Engineer: The target is a Rieske domain-containing protein from Chlorophyta: MIAIAATRPALVRPQRRNSVRIQAAWTPTGVKDHEIGAAAGKKVVEIGGQRILLAAVGEEIKAVSNKCSHLGLPLVGKTPVFQAEVANGCVTCPAHGTKFDLTTGQPVGEWCPKMPNLPLIGKIGDTPKPLPTFEARIAESGEIEVNV

The starting nanobody, numbered sequentially along its chain, is: QVQLQESGGGLVMTGGSLRLSCAVSGRTLSTLDMAWFRQAPGKEREFVSGMNWKGDRTYSADSVKDRFTISRDKTKNTVYLQMNSLKPEDTAVYYCAASEEKVFLGLSRPEVLDYWGQGTQVTVSS

Modelled complex:
């Protein structure tokens, strides 16, 4: 005699987005805001293995991934060829010219305009993707903190 | 409307000091972010030092940060650049510049500056 117990899996209630979230932490960067100004308005820091571009916009600091969302090349690197332009609240990737709004991370203008449009294949990476952003603040000491 | 007039340039020996002045008219200093730039012959204009509109925050290019100090006198509506331990590499035309917008952390980029003075020559000899 085989007894088969029918059990219903426990119902998983969806978590409320407004009441529970994974908490990020405000992390000191070791960089003061005036150091960004003196470095032509941009500087890369590493936090938890993540390379983050700090960019000056007016009196604020914006924080974005230093990894361009087009093909993953650095926005700002150690060589002169990896020096993204920061202007008008945007950053322009030096590799293929993709521009991102530093506040929202959204693409601005034409996607990867310098990428060749190859016959039959088209542009490699021709799907627009936002650049990850992080909250940043300037502490009373002038030190930049990022919420990662 | 805003006018900037630099003065205080001249010839100085290596290791010497100069103080540049920038007289501001048309607006009070409390409404302007201010910067000093310089341009050596055949080179691009480069940032030297900047000050916010409140006058309580400043920064300078790495090449001069231990030798040059920006300051101001609100009663004279004048901005200063104190230059110490001068080197031949400091030889340039020095420009005062201003922005009506609050762009303090962007002052190292000349395109954010709305107003420019005529410049004053600084020559540092060996």
């Amino acid at each position: 005699m085989i007894a088969i117990a029918a059990t219903r899996p426990a119902l998983v209630r969806p978590q409320r987005r407004n009441s529970v979230r994974i908490q990020a932490a405000w992390t000191p960067t070791g960089v003061k805001d005036h150091e960004i100004g003196a470095a032509a308005g941009k500087k890369v820091v590493e936090i938890g293995g993540q390379r983050i571009l700090l960019a000056a916009v007016g009196e604020e600091i914006k924080a974005v991934s230093n990894k361009c969302s087009h093909l993953g090349l650095p926005l700002v690197g150690k060589t002169p060829v990896f020096q993204a332009e920061v202007a008008n609240g945007c950053v322009t990737c030096p590799a293929h010219g993709t521009k991102f709004d530093l506040t929202t991370g959204q693409p601005v203008g034409e996607w990867c305009p310098k990428m060749p449009n190859l016959p039959l294949i088209g542009k490699i990476g021709d799907t627009p993707k936002p650049l990850p952003t992080f909250e940043a603040r300037i502490a009373e000491s002038g030190e930049i903190e990022v919420n990662v | 409307q805003v006018q900037l007039q630099e003065s205080g340039g001249g010839l100085v020996m290596t290791g010497g000091s100069l103080r540049l002045s920038c007289a501001v008219s048309g607006r009070t200093l409390s409404t302007l972010d201010m910067a000093w730039f310089r341009q050596a012959p055949g080179k691009e204009r480069e940032f030297v030092s900047g000050m916010n509109w409140k006058g309580d925050r400043t920064y300078s290019a790495d090449s001069v940060k231990d030798r040059f100090t920006i300051s101001r006198d609100k009663t004279k509506n004048t901005v200063y650049l104190q230059m110490n331990s001068l080197k031949p590499e400091d030889t340039a035309v020095y420009y005062c510049a201003a922005s009506e917008e609050k762009v303090f952390l962007g002052l190292s980029r000349p395109e954010v500056l709305d107003y420019w003075g005529q410049g004053t020559q600084v020559t540092v000899s060996s």

Analyst: All structures and binding effects here are computed, and none is an experimental measurement.

Engineer: What happens with glutamate in place of Arg57 and leucine in place of Tyr59, both in the binder's CDR2?

Analyst: This mutant is predicted to bind worse. In the starting design, Arg57 forms a salt bridge with the target's Asp33, and Tyr59 rests against its helical His34, Gly37 and Ala38. The mutant has no reliable pose, though glutamate would plausibly repel that aspartate. The start remains the reference, the best design so far.

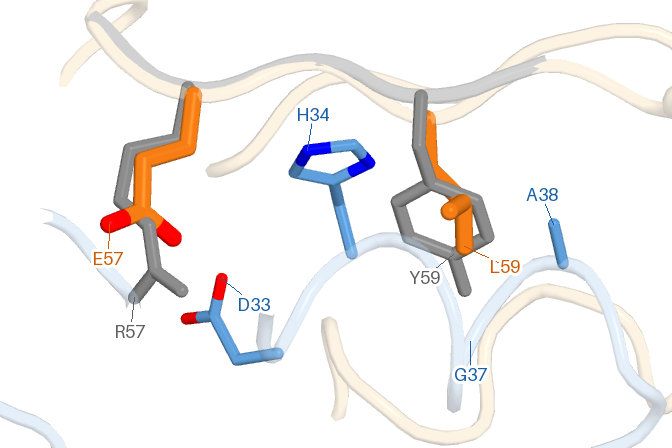
Glu57 and Leu59 overlaid on the earlier pose near target Asp33, His34, Gly37 and Ala38, with old side chains gray, new ones orange and target residues blue. Here and below, any dashes link polar atoms that lie close in one sampled model; the text counts only contacts that most of the models share.

Engineer: And leucine in place of Tyr59, with tryptophan in place of Phe104 in CDR3?

Analyst: Predicted affinity falls. Phe104 only grazes the target's Gly58 and Glu59, while Tyr59 has that broader helix contact. Leucine may cover the helix less well than a flat ring, but the pose is uncertain and either swap could be responsible.

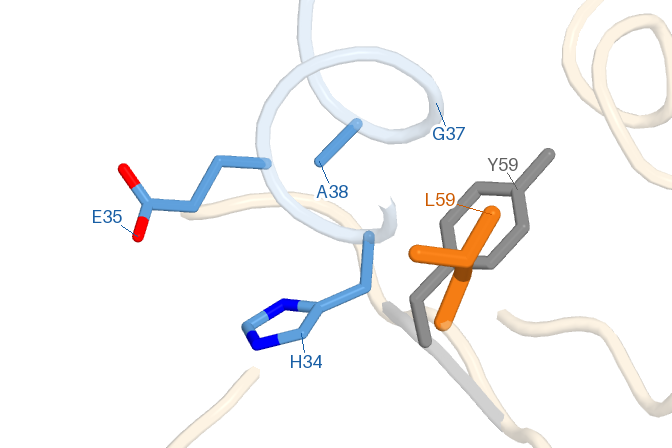
Leu59 placed on the earlier pose beside target His34, Glu35, Gly37 and Ala38.

Engineer: What about proline in place of Lys102, isoleucine in place of Val103 and glutamate in place of Gly106, all in CDR3?

Analyst: Together they are predicted to strengthen binding greatly. Pro102 lies against the target's Glu59, as the lysine did. Ile103 settles onto Gly58, which valine hardly reached. Glu106 turns a glancing contact into packing along the target's Ala56, Val57 and Gly58, and hydrogen bonds to the Gly58 backbone.

A target glycine leaves its backbone accessible, so larger binder side chains may be filling open space there. No swap can take the credit alone, and all three enter the reference.

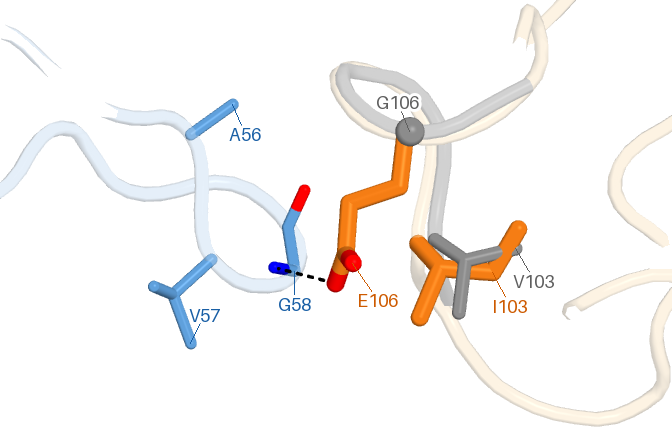
Glu106 and Ile103 with target Ala56, Val57 and Gly58.

Engineer: How does it fare with serine in place of Thr58 in CDR2 and alanine in place of Ser108 in CDR3?

Analyst: The pair is computed to be favorable. Binder position 58 has no lasting target contact either way. Ser108 hydrogen bonded to the backbone of the target's Gly37, whereas alanine just brushes Gly37 and Ala40. The binder's Glu111 also comes near the like-charged target Glu85. These contacts don't explain the gain, but the hydrogen bond appears dispensable. Both swaps carry forward.

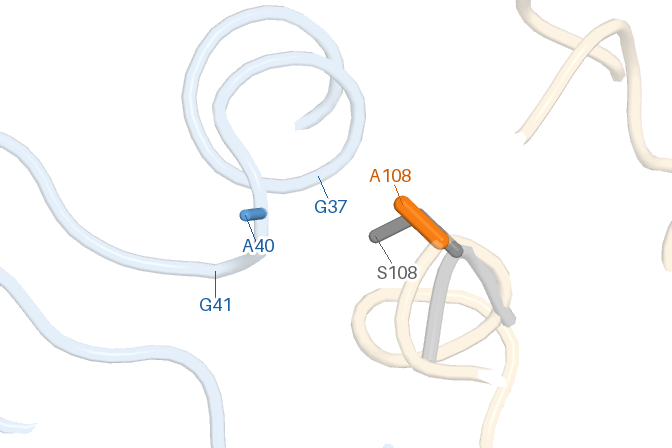
Ala108 beside target Gly37, Ala40 and Gly41.

Engineer: Suppose the binder has proline in place of Glu106 and phenylalanine in place of Arg109.

Analyst: Predicted affinity falls sharply. In the reference, Glu106 bonds to the target's Gly58 backbone, while Arg109 bonds to its Val86 backbone and leans on Ala87. The mutant cannot be placed with confidence. Neither new side chain can hydrogen bond, so two polar anchors may be lost.

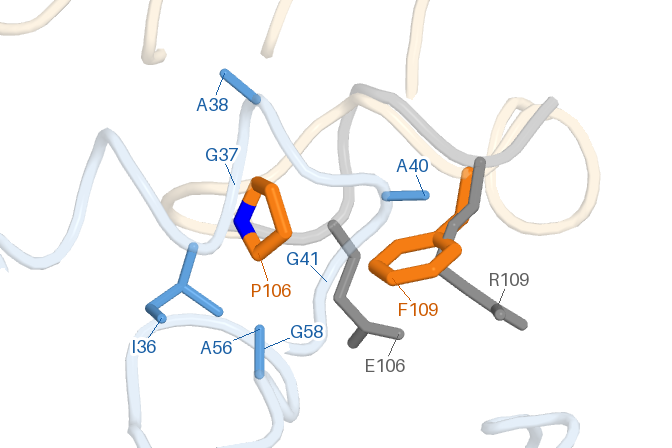
Pro106 and Phe109 overlaid on the earlier pose near target Gly37, Ala40, Ala56 and Gly58.

Engineer: What comes of tryptophan in place of Tyr59 and proline in place of Leu105?

Analyst: That binder is predicted to bind much worse. Leu105, in CDR3, nestles against the target's Asp33, Glu59 and Ile61 and makes a backbone-to-backbone hydrogen bond with Gly58. Proline lacks an amide hydrogen and restricts the loop, which could disturb that pairing, and tryptophan might crowd the helix. Without a dependable pose, both remain inferences.

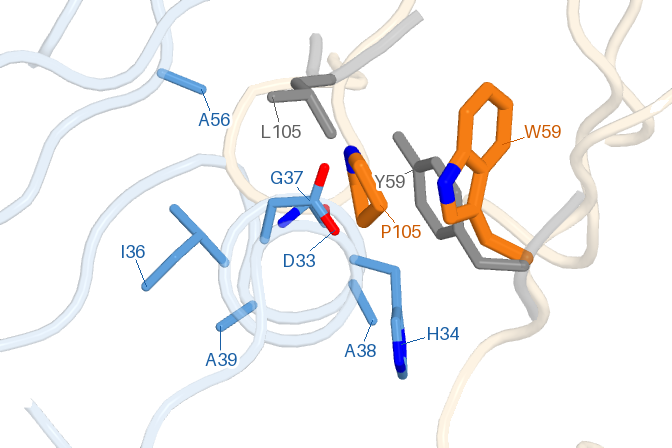
Pro105 and Trp59 set on the earlier pose among target Asp33, His34, Gly37, Ala38 and Ala56.

Engineer: Take serine in place of Arg57, with valine in place of Ile103.

Analyst: These swaps are predicted to impair binding severely. Serine cannot replace the salt bridge to the target's Asp33, and valine restores the shorter side chain that scarcely met its Gly58. Either loss could matter, and the mutant's position is unresolved.

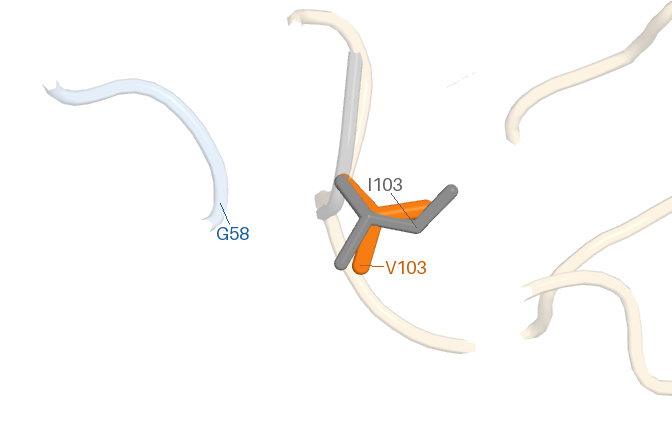
Val103 overlaid on the earlier pose next to target Gly58.

Engineer: What do tryptophan in place of Leu105 and aspartate in place of Arg109 do?

Analyst: They are computed to be highly unfavorable. No trustworthy pose emerges, but tryptophan may be too big for leucine's spot by the target's Ile61. Aspartate lacks arginine's reach and hydrogen bond donors for the Val86 backbone, and would bring negative charge toward the target's Glu85.

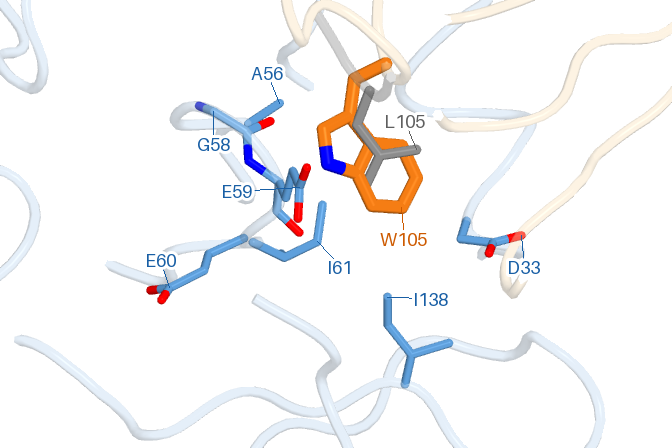
Trp105 with target Asp33, Gly58, Glu59, Ile61 and Ile138.

Engineer: And tyrosine in place of Arg57, alongside histidine in place of Pro102?

Analyst: The mutant is predicted to bind far worse. Tyrosine has no positive charge for the target's Asp33, and histidine puts a larger ring where proline meets its Glu59. The new contacts are uncertain, though losing the salt bridge is common to every swap tried at binder position 57.

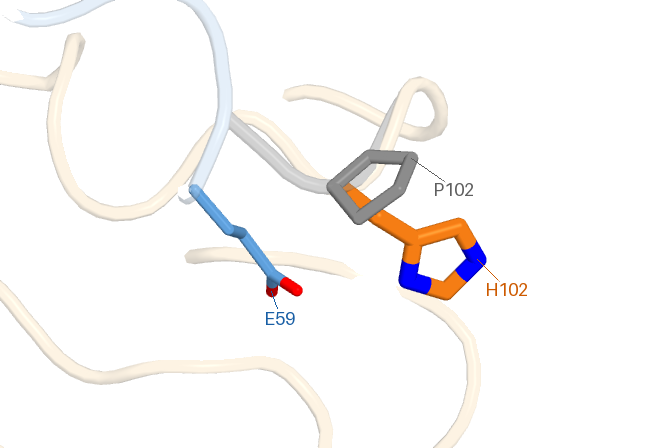
His102 laid onto the earlier pose by target Glu59.

Engineer: How about leucine in place of Tyr59 with methionine in place of Phe104?

Analyst: A large drop in affinity is predicted, with no convincing pose. The binder gives up one aromatic ring against the target's helix and another at the fringe of its Gly58 and Glu59. Leu59 recurring with different partners casts suspicion on it without isolating it.

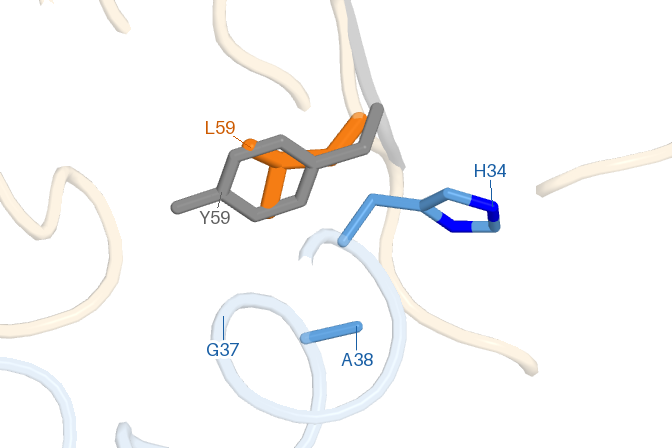
Leu59 superimposed on the earlier pose with target His34, Gly37 and Ala38.

Engineer: What if the binder carries leucine in place of Phe104 and phenylalanine in place of Leu105?

Analyst: The exchange is predicted to weaken binding substantially. Both positions stay hydrophobic, so shape may be the issue: a rigid ring might not fit where branched Leu105 meets the target's Asp33, Glu59 and Ile61. The placement is unreliable, and Phe104 could matter more than its light contact suggests.

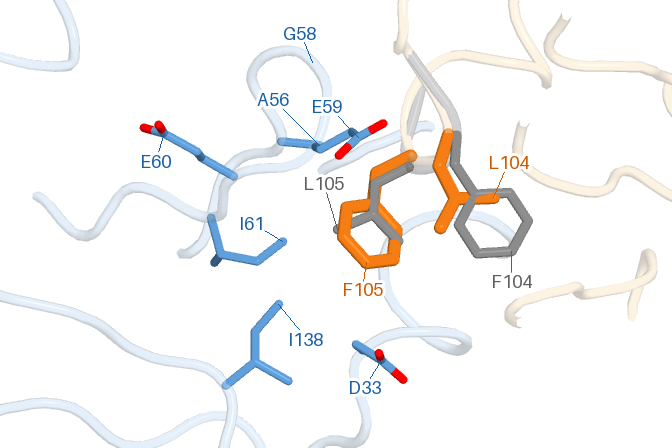
Phe105 and Leu104 near target Asp33, Gly58, Glu59 and Ile61.

Engineer: Consider leucine in place of Tyr59, alanine in place of Ile103 and proline in place of Leu105.

Analyst: Predicted affinity falls steeply. The swaps alter the binder's contacts with the target's helix, Gly58 and Ile61 all at once. Each new side chain is smaller, so lost packing is a reasonable guess, but there is no firm pose to confirm it.

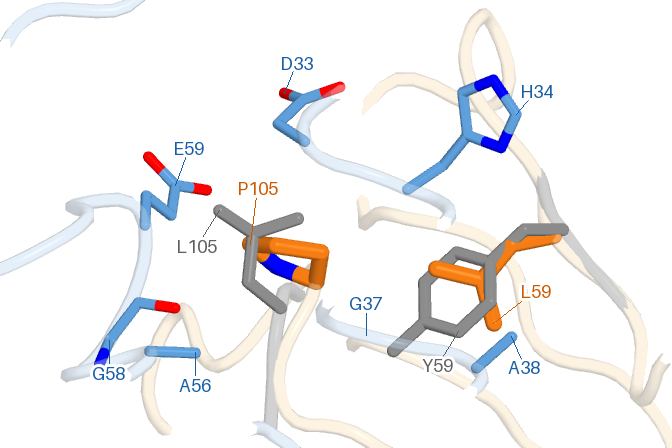
Pro105 and Leu59 overlaid on the earlier pose near target Asp33, His34, Gly37, Gly58 and Glu59.

Engineer: What is the effect of tyrosine in place of Pro102 and glutamine in place of Glu106?

Analyst: It is computed to be strongly unfavorable, and the binder's placement is unclear. Glutamine keeps glutamate's length and can still hydrogen bond, though an uncharged amide may suit the target's Gly58 backbone less. Alternatively, tyrosine may be too bulky beside its Glu59.

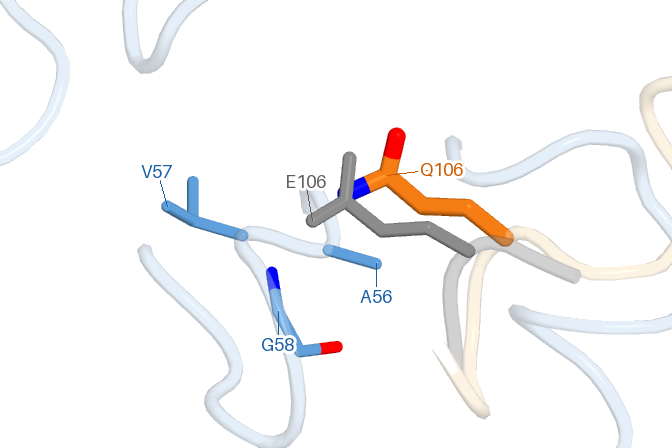
Gln106 with target Ala56, Val57 and Gly58.

Engineer: And lysine in place of Glu101, with asparagine in place of Pro102, both in CDR3?

Analyst: This pair is predicted to improve binding. Binder position 101 makes no steady contact before or after, and Asn102 only skims the target's Gly58 and Glu59, where proline sat against Glu59. Ile103 loses its packing with Gly58, while Arg109 gains some with the target's Ala40.

Those shifts don't clearly account for the result. Trading negative charge for positive may suit this acidic face at longer range, though that is an inference. Both swaps join the reference.

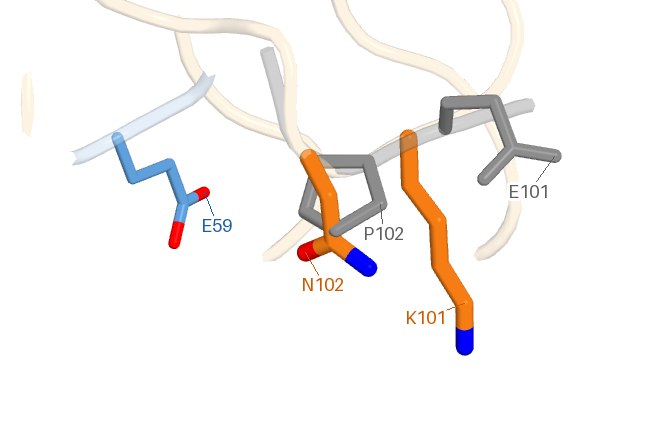
Asn102 and Lys101 shown with target Glu59.

Engineer: What follows from histidine in place of Leu105 and phenylalanine in place of Glu106?

Analyst: They are predicted to weaken binding considerably. Both original residues hydrogen bond to the target's Gly58. The pose is in doubt, but histidine brings a polar ring toward the target's Ile61, and phenylalanine has no side-chain group to replace glutamate's bond.

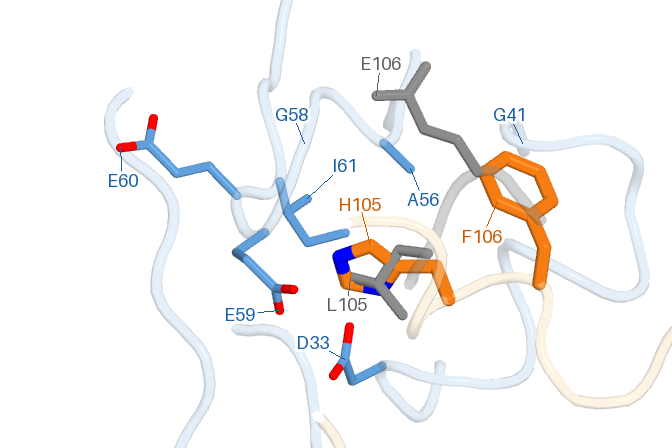
His105 and Phe106 among target Asp33, Ala56, Gly58, Glu59 and Ile61.

Engineer: What about histidine in place of Tyr59 and aspartate in place of Glu106?

Analyst: That mutant is predicted to bind much worse and has no settled pose. Aspartate keeps the charge but is one carbon shorter, so it may fall short of the target's Gly58 backbone. Histidine offers its helix a smaller ring. The two effects can't be separated.

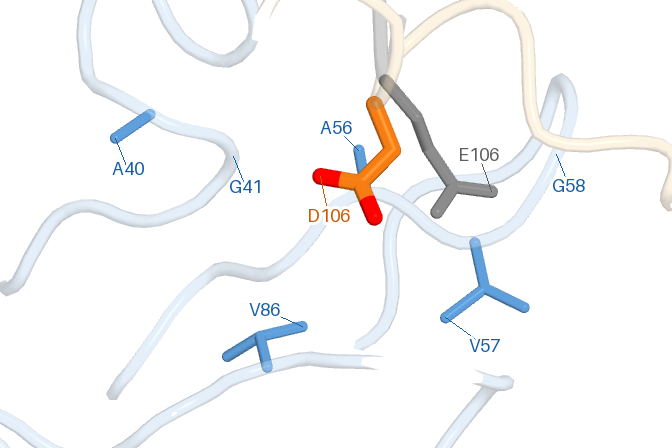
Asp106 near target Ala56, Val57, Gly58 and Val86.

Engineer: Which design comes out best overall?

Analyst: The one carrying Ser58, Lys101, Asn102, Ile103, Glu106 and Ala108. It is predicted to bind far better than the start, with a confidently modelled interface: QVQLQESGGGLVMTGGSLRLSCAVSGRTLSTLDMAWFRQAPGKEREFVSGMNWKGDRSYSADSVKDRFTISRDKTKNTVYLQMNSLKPEDTAVYYCAASEKNIFLELARPEVLDYWGQGTQVTVSS

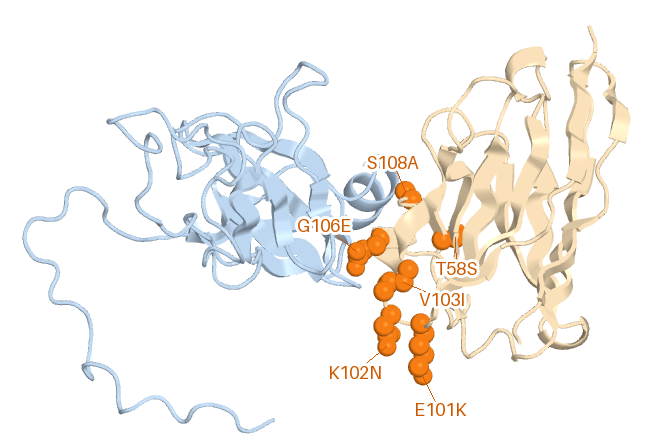
The whole final complex, with the target pale blue, the binder pale orange and side chains that differ from the start as orange spheres.

Engineer: So what does this target want from a binder?

Analyst: The predictions favor a CDR3 that grips the target from Ala56 to Ile61, especially the Gly58 backbone. That means a branched, hydrophobic leucine at binder position 105 and a long, hydrogen-bonding glutamate at 106, with Phe104 against the target's Glu59. Around that core, they favor Arg57 pairing with the target's Asp33, Tyr59 covering its helix, and Arg109 reaching its Ala40 and Val86 backbone.

There is more freedom at binder positions 58, 101 and 108, and 102 accepts proline or asparagine. The predictions argue against aromatic rings at 102, rings or proline at 105 and 106, shortening the side chains at 103 or 106, and replacing either arginine or Tyr59. Every mutant combines swaps, so these preferences are inferred from combinations and are not established for any single position.